The target was a Planctomycetia protein containing a signal transduction histidine kinase dimerisation/phosphoacceptor domain: MSSEKDLSPSTKTGRHEQLRQLQHDMKTYLGVVTMGLQALEVVREDPEEFAELSQTIAEEGVEPLKQVVAEIVDLAMNEQE

The starting binder was a 126-residue nanobody: DVQLVESGGGLVQAGGSLRVSCAASGRTSSINAMGWFRQAPGKEREFVAAIRWSDGKTYYADSVKGRFTISRDSAKNTVYLQMNSLKPEDTAVYYCAADVSRSGFRAFLAPLIDYWGQGTQVTVSS

Backbone model:
């Protein structure tokens, strides 16, 4: 039985790659939210378009961002690998 | 399969006017909306104005409302942005955008835009 665990990429390397991907995703979804908030001001007097845009911001920005944040917190709060 | 070509950028003094245009070619029958974004050095690209192709409804950012007018020539698949009372803060690269996937204003969230032009520089001197 070899000690390949000792020679394998460390959990720090795996964690770093996971954090890099999560950072990229967070920037993407934050961009949808921030640009979406600006766009709501453009349509603030059109209730139908305001509702449609609000739903788009929620589904394509806020909800994915919440998932990314939860994953970052999980990484920070425990010893998972 | 939609190409966008901007023109009309340049240098103008504060208080002046400039008109930029964007001609669409290719599969233009599928265009639902066209519009303009701008990006100043060191800033994020921001929405300026858009026009819905079906009925000509127009949308403006508050920062340009009353000063800029978007219009179209639907026969030529061309959109225009008339910029009046220009300020140094209007200095930016102006990008034409076209959307074929969605209707209404939600189509003009920049991450969702289908087609972009290469941009035209507008510089407003103080």
């Amino acid at each position: 039985m070899s000690s390949e665990k000792d020679l394998s990429p460390s959990t720090k390397t795996g964690r770093h790659e996971q954090l890099r991907q999560l950072q990229h995703d967070m920037k993407t979804y934050l961009g949808v939210v921030t640009m979406g908030l600006q766009a709501l001001e453009v349509v603030r007097e059109d209730p139908e378009e305001f509702a449609e845009l609000s739903q788009t911001i929620a589904e394509e920005g806020v909800e994915p961002l919440k998932q990314v944040v939860a994953e970052i917190v999980d990484l920070a709060m425990n010893e998972q690998e | 399969d939609v190409q966008l070509v901007e023109s009309g950028g340049g240098l103008v003094q504060a208080g002046g006017s400039l008109r930029v245009s964007c001609a669409a070619s290719g599969r233009t029958s599928s265009i639902n909306a066209m519009g303009w974004f701008r990006q100043a050095p060191g800033k994020e690209r921001e929405f300026v104005a858009a026009i819905r192709w079906s009925d000509g409804k127009t949308y403006y950012a508050d920062s340009v409302k009353g000063r800029f007018t978007i219009s179209r020539d639907s026969a030529k698949n061309t959109v225009y942005l008339q910029m009046n009372s220009l300020k140094p803060e209007d200095t930016a690269v102006y990008y034409c955008a076209a959307d074929v996937s969605r209707s209404g204003f939600r189509a003009f969230l920049a991450p969702l835009i289908d087609y972009w032009g290469q941009g035209t520089q507008v510089t407003v001197s103080s």

The site was mostly helical, with a hydrophobic patch (target V32, M35, A39, V42, V43, L53) beside acidic residues (target D46, E49, E52, E60). Numbering is sequential along each chain, not an antibody scheme. All structures and effects on binding were computed rather than measured. Each candidate was compared with the baseline, the best design up to then.

## Candidate 1

Y59P+L109H+P111L changed three contacts. Binder Y59 had touched target V42 and V43 and hydrogen-bonded to E49; binder L109 had met target M35 and L53, and binder P111 target V32. With these changes introduced, predicted affinity fell. No reliable pose emerged, perhaps because proline distorted CDR2 or histidine suited the hydrophobic patch poorly.

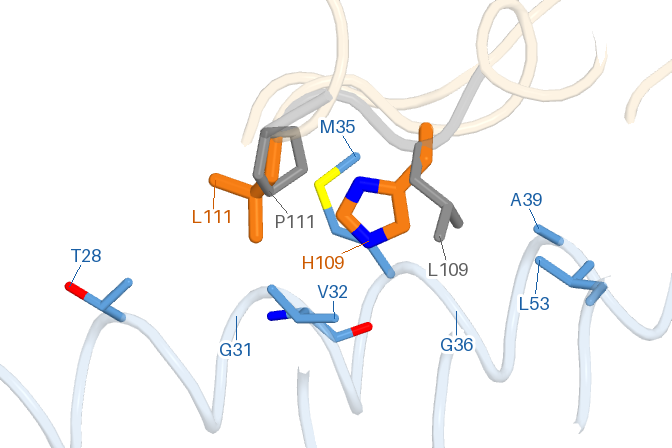
L109H and P111L overlaid on the earlier pose near target V32, M35 and L53, with old side chains gray, new ones orange and target residues blue. These views use one predicted model apiece and draw its polar contacts as dashes; the text counts only contacts that most of the models share.

## Candidate 2

R52N replaced a CDR2 arginine that had formed a salt bridge with target E49. Predicted binding was on par with the baseline. Binder N52 made no lasting contact, which suggested that the bridge was dispensable.

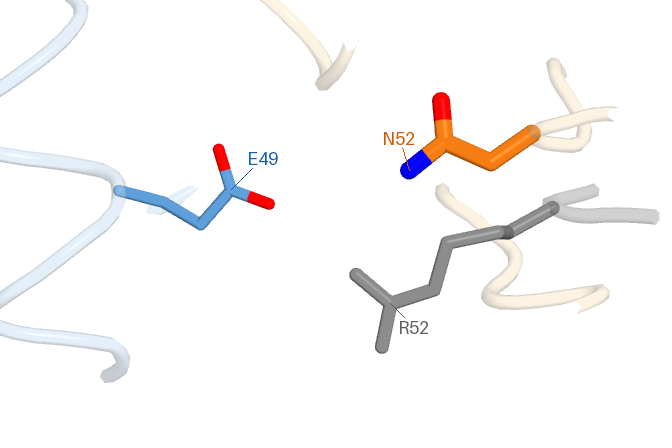
R52N beside target E49.

## Candidate 3

K57Q+F105P+R106K altered a lysine paired with target D46 and E49, a phenylalanine against target A39, V42, V43 and L53, and an arginine against target L53. The set was predicted to weaken affinity. The binder could not be placed with confidence; losing both aromatic packing and charge pairing was a plausible cause.

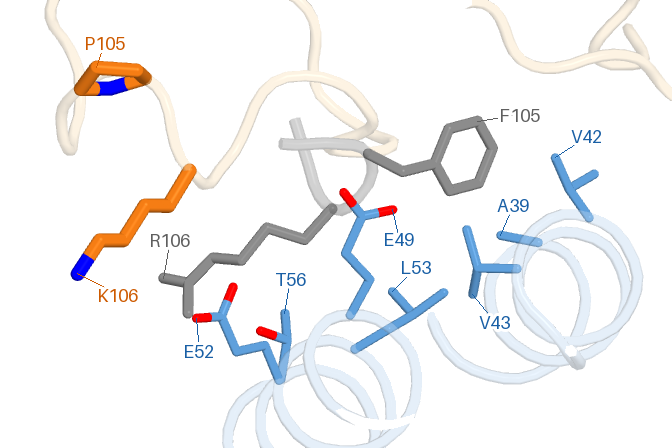
F105P and R106K overlaid on the earlier pose near target A39, V42, V43 and L53.

## Candidate 4

Y59R replaced the CDR2 tyrosine lying against target V42, V43 and E49. The change likely left modelled complex formation unaffected. Binder R59 kept only the contact with target V43. Shifts elsewhere, including binder P111 reaching target M35, may have compensated.

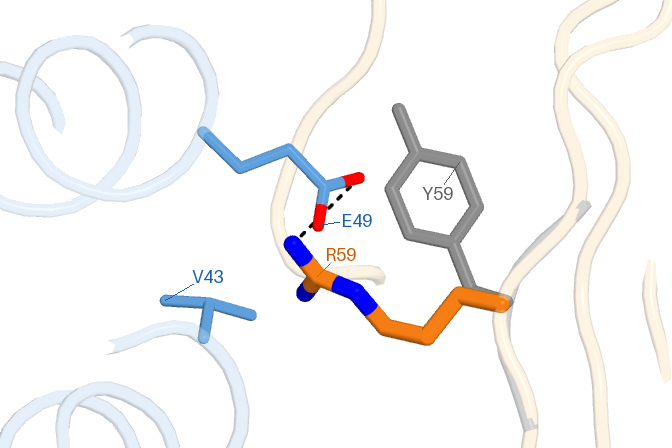
Y59R near target V43 and E49, with the old binder overlaid on the new pose.

## Candidate 5

Y59R+R106N+P111M combined that tyrosine change with changes at CDR3 positions touching target L53 and V32, respectively. The predicted outcome was a loss of affinity. The pose was uncertain. Since Y59R alone had been tolerated, the CDR3 changes or the combination probably bore the cost.

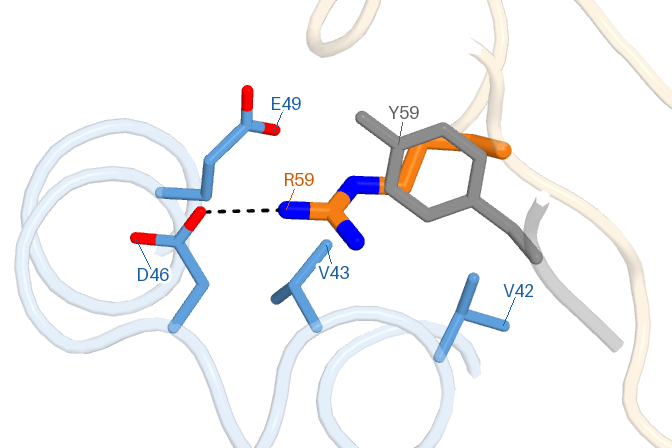
Y59R near target V42, V43, D46 and E49.

## Candidate 6

K57Q+Y59E+L109F altered two CDR2 residues that both contacted target E49, and the leucine against target M35 and L53. With these introduced, computed affinity fell. No dependable pose remained. Removing a positive charge and adding a negative one near target D46 and E49 may have caused repulsion, though the bulkier phenylalanine could also have mattered.

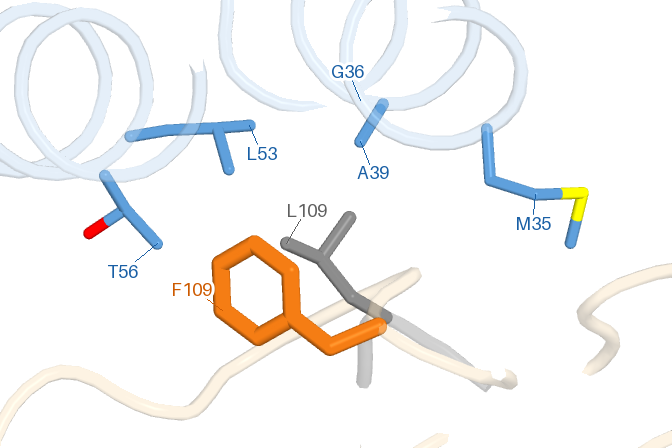
L109F near target M35, G36 and L53.

## Candidate 7

R102S removed a CDR3 salt bridge to target E60. Modelled binding matched that of the baseline. Binder S102 had no persistent partner, while binder Y59 gained a hydrogen bond to target D46 and binder F108 reached target V42 and V43, possibly offsetting the loss.

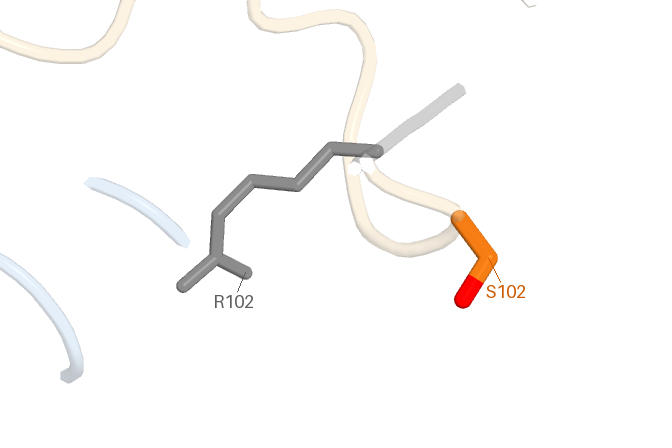
R102S, with the old binder overlaid on the new pose and no target residue close enough to draw.

## Candidate 8

L112S replaced a CDR3 leucine that had only grazed target T56 and E60. It was predicted to weaken affinity. The binder's placement became unreliable, which such light contacts did not explain; the leucine may have supported the loop's shape.

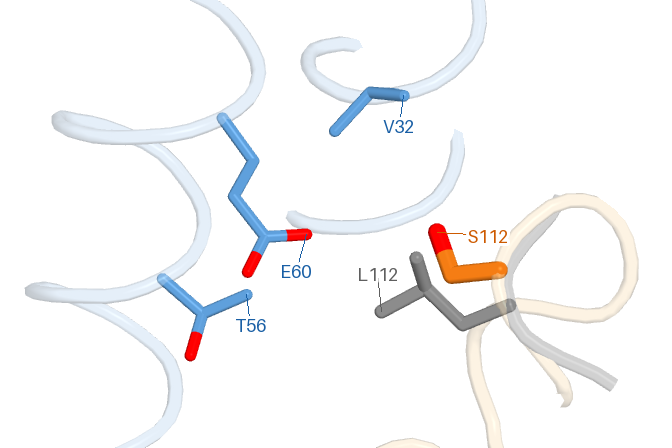
L112S near target V32, T56 and E60.

## Candidate 9

K57E+Y59H+R106L changed the lysine bridging to target D46 and E49, the tyrosine on target V42, V43 and E49, and the arginine on target L53. Together they likely disfavored modelled complex formation. No clear pose was found. Glutamate facing two target acids was a reasonable suspect, but was not tested alone.

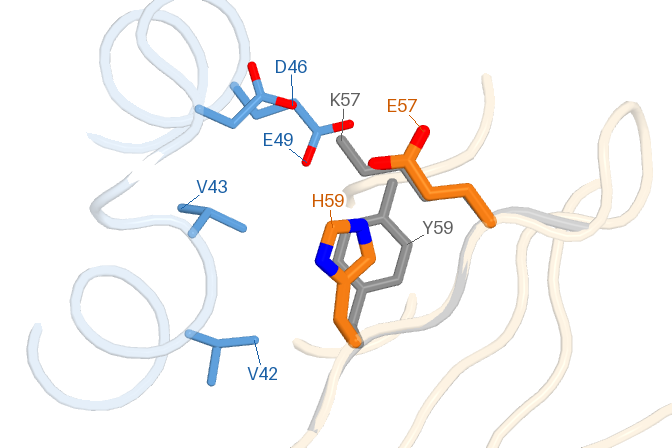
Y59H and K57E overlaid on the earlier pose near target V42, V43, D46 and E49.

## Candidate 10

R106L alone replaced the arginine resting on target L53. The prediction was no change in affinity. Binder L106 merely brushed target E49 and L53. Arginine seemed unnecessary here in this baseline, pointing to the CDR2 changes or the combination as the problem in candidate 9.

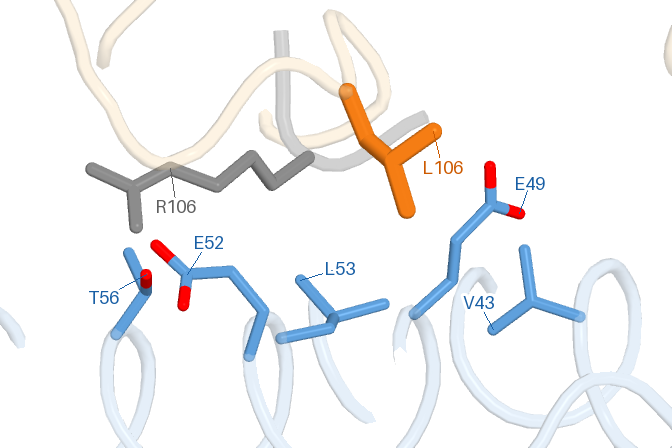
R106L near target E49, E52 and L53.

## Candidate 11

R102S+F105R+F108Y changed three CDR3 residues. Binder R102 had paired with target E60, binder F105 had covered target A39, V42, V43 and L53, and binder F108 had lacked a steady contact. With these introduced, predicted affinity rose, and this design became the baseline.

Binder Y108 now covered target A39, V43 and L53 and hydrogen-bonded to E49. Binder R105 lay along target E49, E52 and L53, forming a salt bridge with E49, while binder S102 stayed unengaged. In CDR2, Y59 switched its hydrogen bond from target E49 to D46, and binder K57 lost its bridge to target E49. The gain plausibly came from keeping a ring on the hydrophobic patch while bringing a positive charge to the acids, though no single change could be credited.

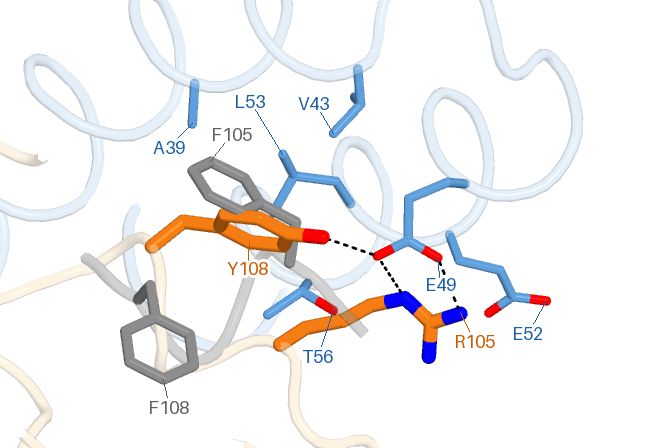
F105R and F108Y near target A39, V43, E49, E52 and L53, with the old binder overlaid on the new pose.

## Candidate 12

R52F replaced the CDR2 arginine still paired with target E49. Predicted binding was far better than that of the baseline, and the change was carried forward.

Binder F52 only skimmed target E49, and binder R105 gained contact with target T56, too little to explain so large a gain. With binder R105 and Y108 already engaging target E49, removing another arginine may have eased crowding of positive charge. R52N had been neutral in the starting design, so either the new surroundings or the ring itself could have mattered.

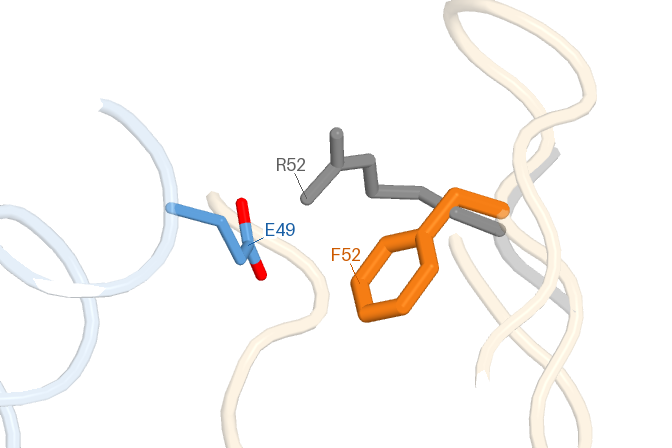
R52F beside target E49.

## Candidate 13

R106V replaced an arginine that by now formed a salt bridge with target E60. The change was predicted to weaken affinity. Binder V106 held no stable contact. Leucine had been tolerated here before that bridge existed, so the arginine had probably acquired a role once binder R102 was gone.

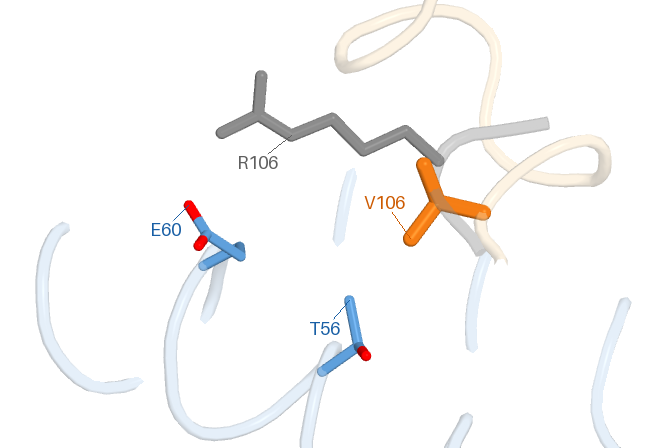
R106V near target T56 and E60.

## Candidate 14

A107V enlarged a CDR3 residue with no consistent target contact. It likely favored modelled complex formation, and joined the baseline. Binder V107 made no consistent contact either, leaving the gain unexplained by the interface. Its branched side chain may have steadied the loop.

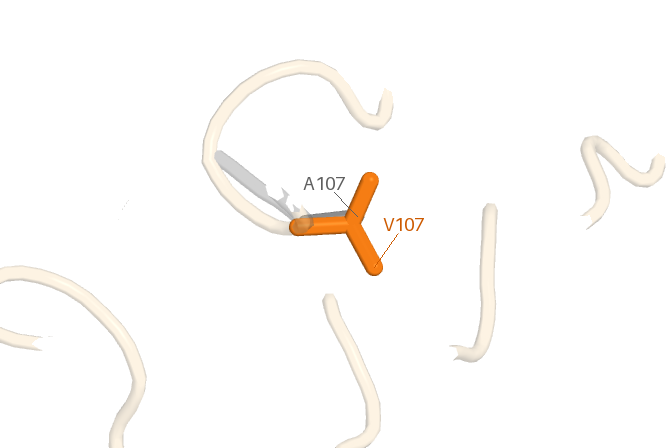
A107V, with no target residue close enough to draw.

## Candidate 15

L109D replaced a leucine in light contact with target V32, M35, G36, L53 and T56. The predicted outcome was a large loss of affinity. No trustworthy pose remained, probably because burying a carboxylate against this largely nonpolar surface would strip away its water without supplying a partner.

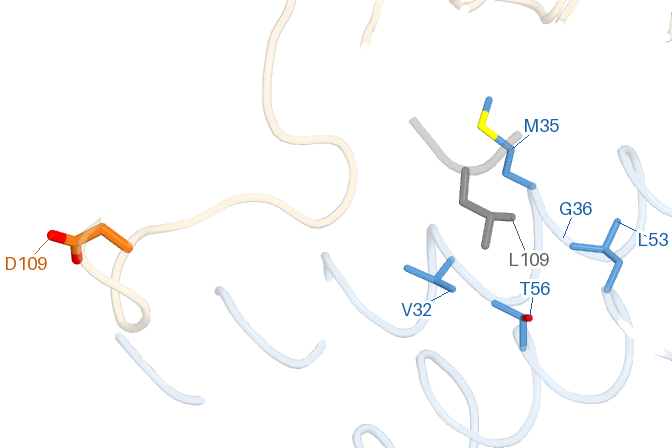
L109D overlaid on the earlier pose near target V32, M35, G36, L53 and T56.

## Candidate 16

F52Q+Y59L+L109I changed the phenylalanine grazing target E49, the tyrosine touching target V43 and E49 and hydrogen-bonding to D46, and the leucine skimming the hydrophobic patch. With these introduced, computed affinity fell sharply.

Binder Q52 had no steady partner, binder L59 met target V42 and E49 without the hydrogen bond, and binder I109 sat against target V32, G36 and L53. Binder K57 regained its bridge to target E49, but binder R105 lost its bridge to target E52 and its packing against E49 and T56. Removing both CDR2 rings may have unsettled that network, although the changes were not separated.

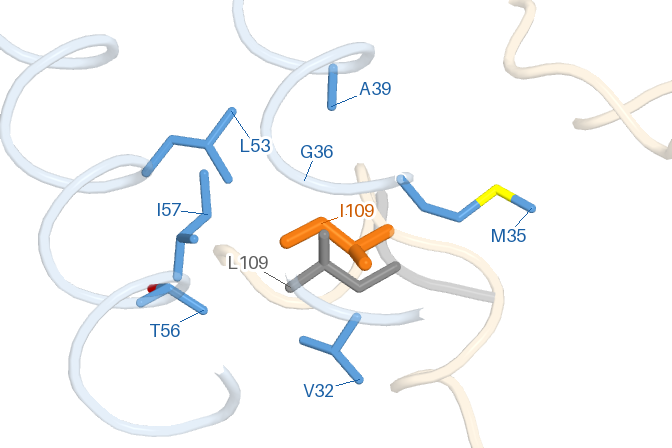
L109I near target V32, G36 and L53.

## Candidate 17

R105Y+Y108M+P111N replaced the arginine bridging target E49 and E52, the tyrosine covering target A39, V43 and L53, and the proline against target G31 and V32. Predicted binding was far worse than that of the baseline. The complex had no convincing pose, plausibly because the salt bridges, the tyrosine's hydrogen bond and the proline's rigidity went together.

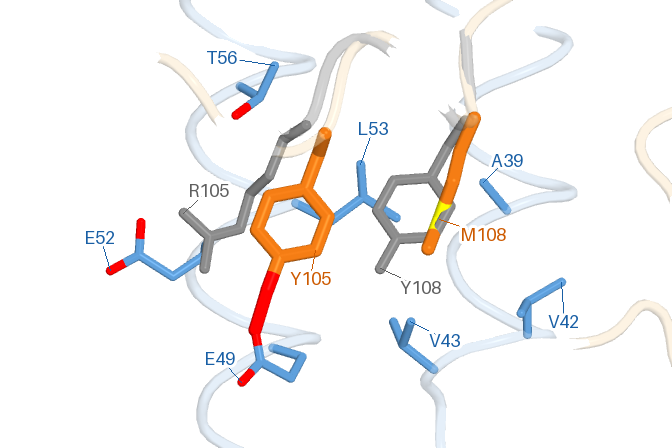
R105Y and Y108M near target A39, V43, E49, E52 and L53.

## The resulting design

The best design was candidate 14, carrying R52F+R102S+F105R+A107V+F108Y. It had a confidently modelled interface and was predicted to bind far better than the start.

Its sequence was: DVQLVESGGGLVQAGGSLRVSCAASGRTSSINAMGWFRQAPGKEREFVAAIFWSDGKTYYADSVKGRFTISRDSAKNTVYLQMNSLKPEDTAVYYCAADVSSSGRRVYLAPLIDYWGQGTQVTVSS

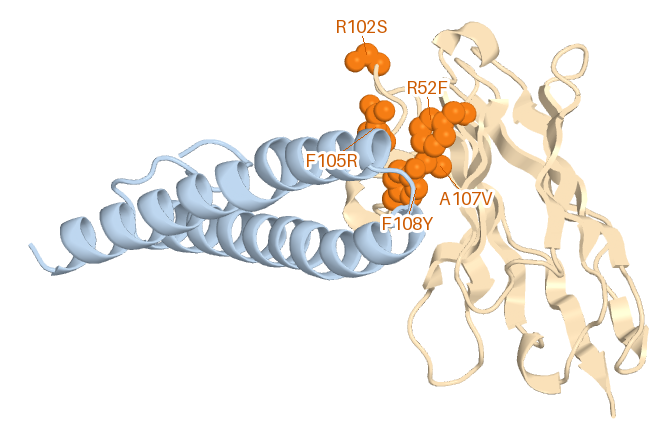
The final complex, with the target pale blue, the binder pale orange and side chains that differ from the start as orange spheres.

The predictions favored a binder that covered the hydrophobic patch and met the neighboring acids with positive charges. Tyrosines at binder 59 and 108 served both surfaces, packing against target V43 while hydrogen-bonding to target D46 and E49, respectively. Binder K57 paired with target D46, binder R105 with target E49 and E52, and binder R106 with target E60. Nonpolar residues at binder 109 to 112 lay over target V32 and M35. In the framework, F37 and F47 touched target M35 and V42, and binder D62 paired with target R44.

With CDR3 so arranged, the predictions also preferred phenylalanine to arginine at binder 52, and valine to alanine at 107, despite little direct contact. They disfavored aspartate at binder 109, serine at 112, and losing R106 once it reached target E60. Less certainly, because the changes came in groups, they argued against acids at binder 57 or 59, replacing P111, and giving up R105 or the rings at 52, 59 and 108.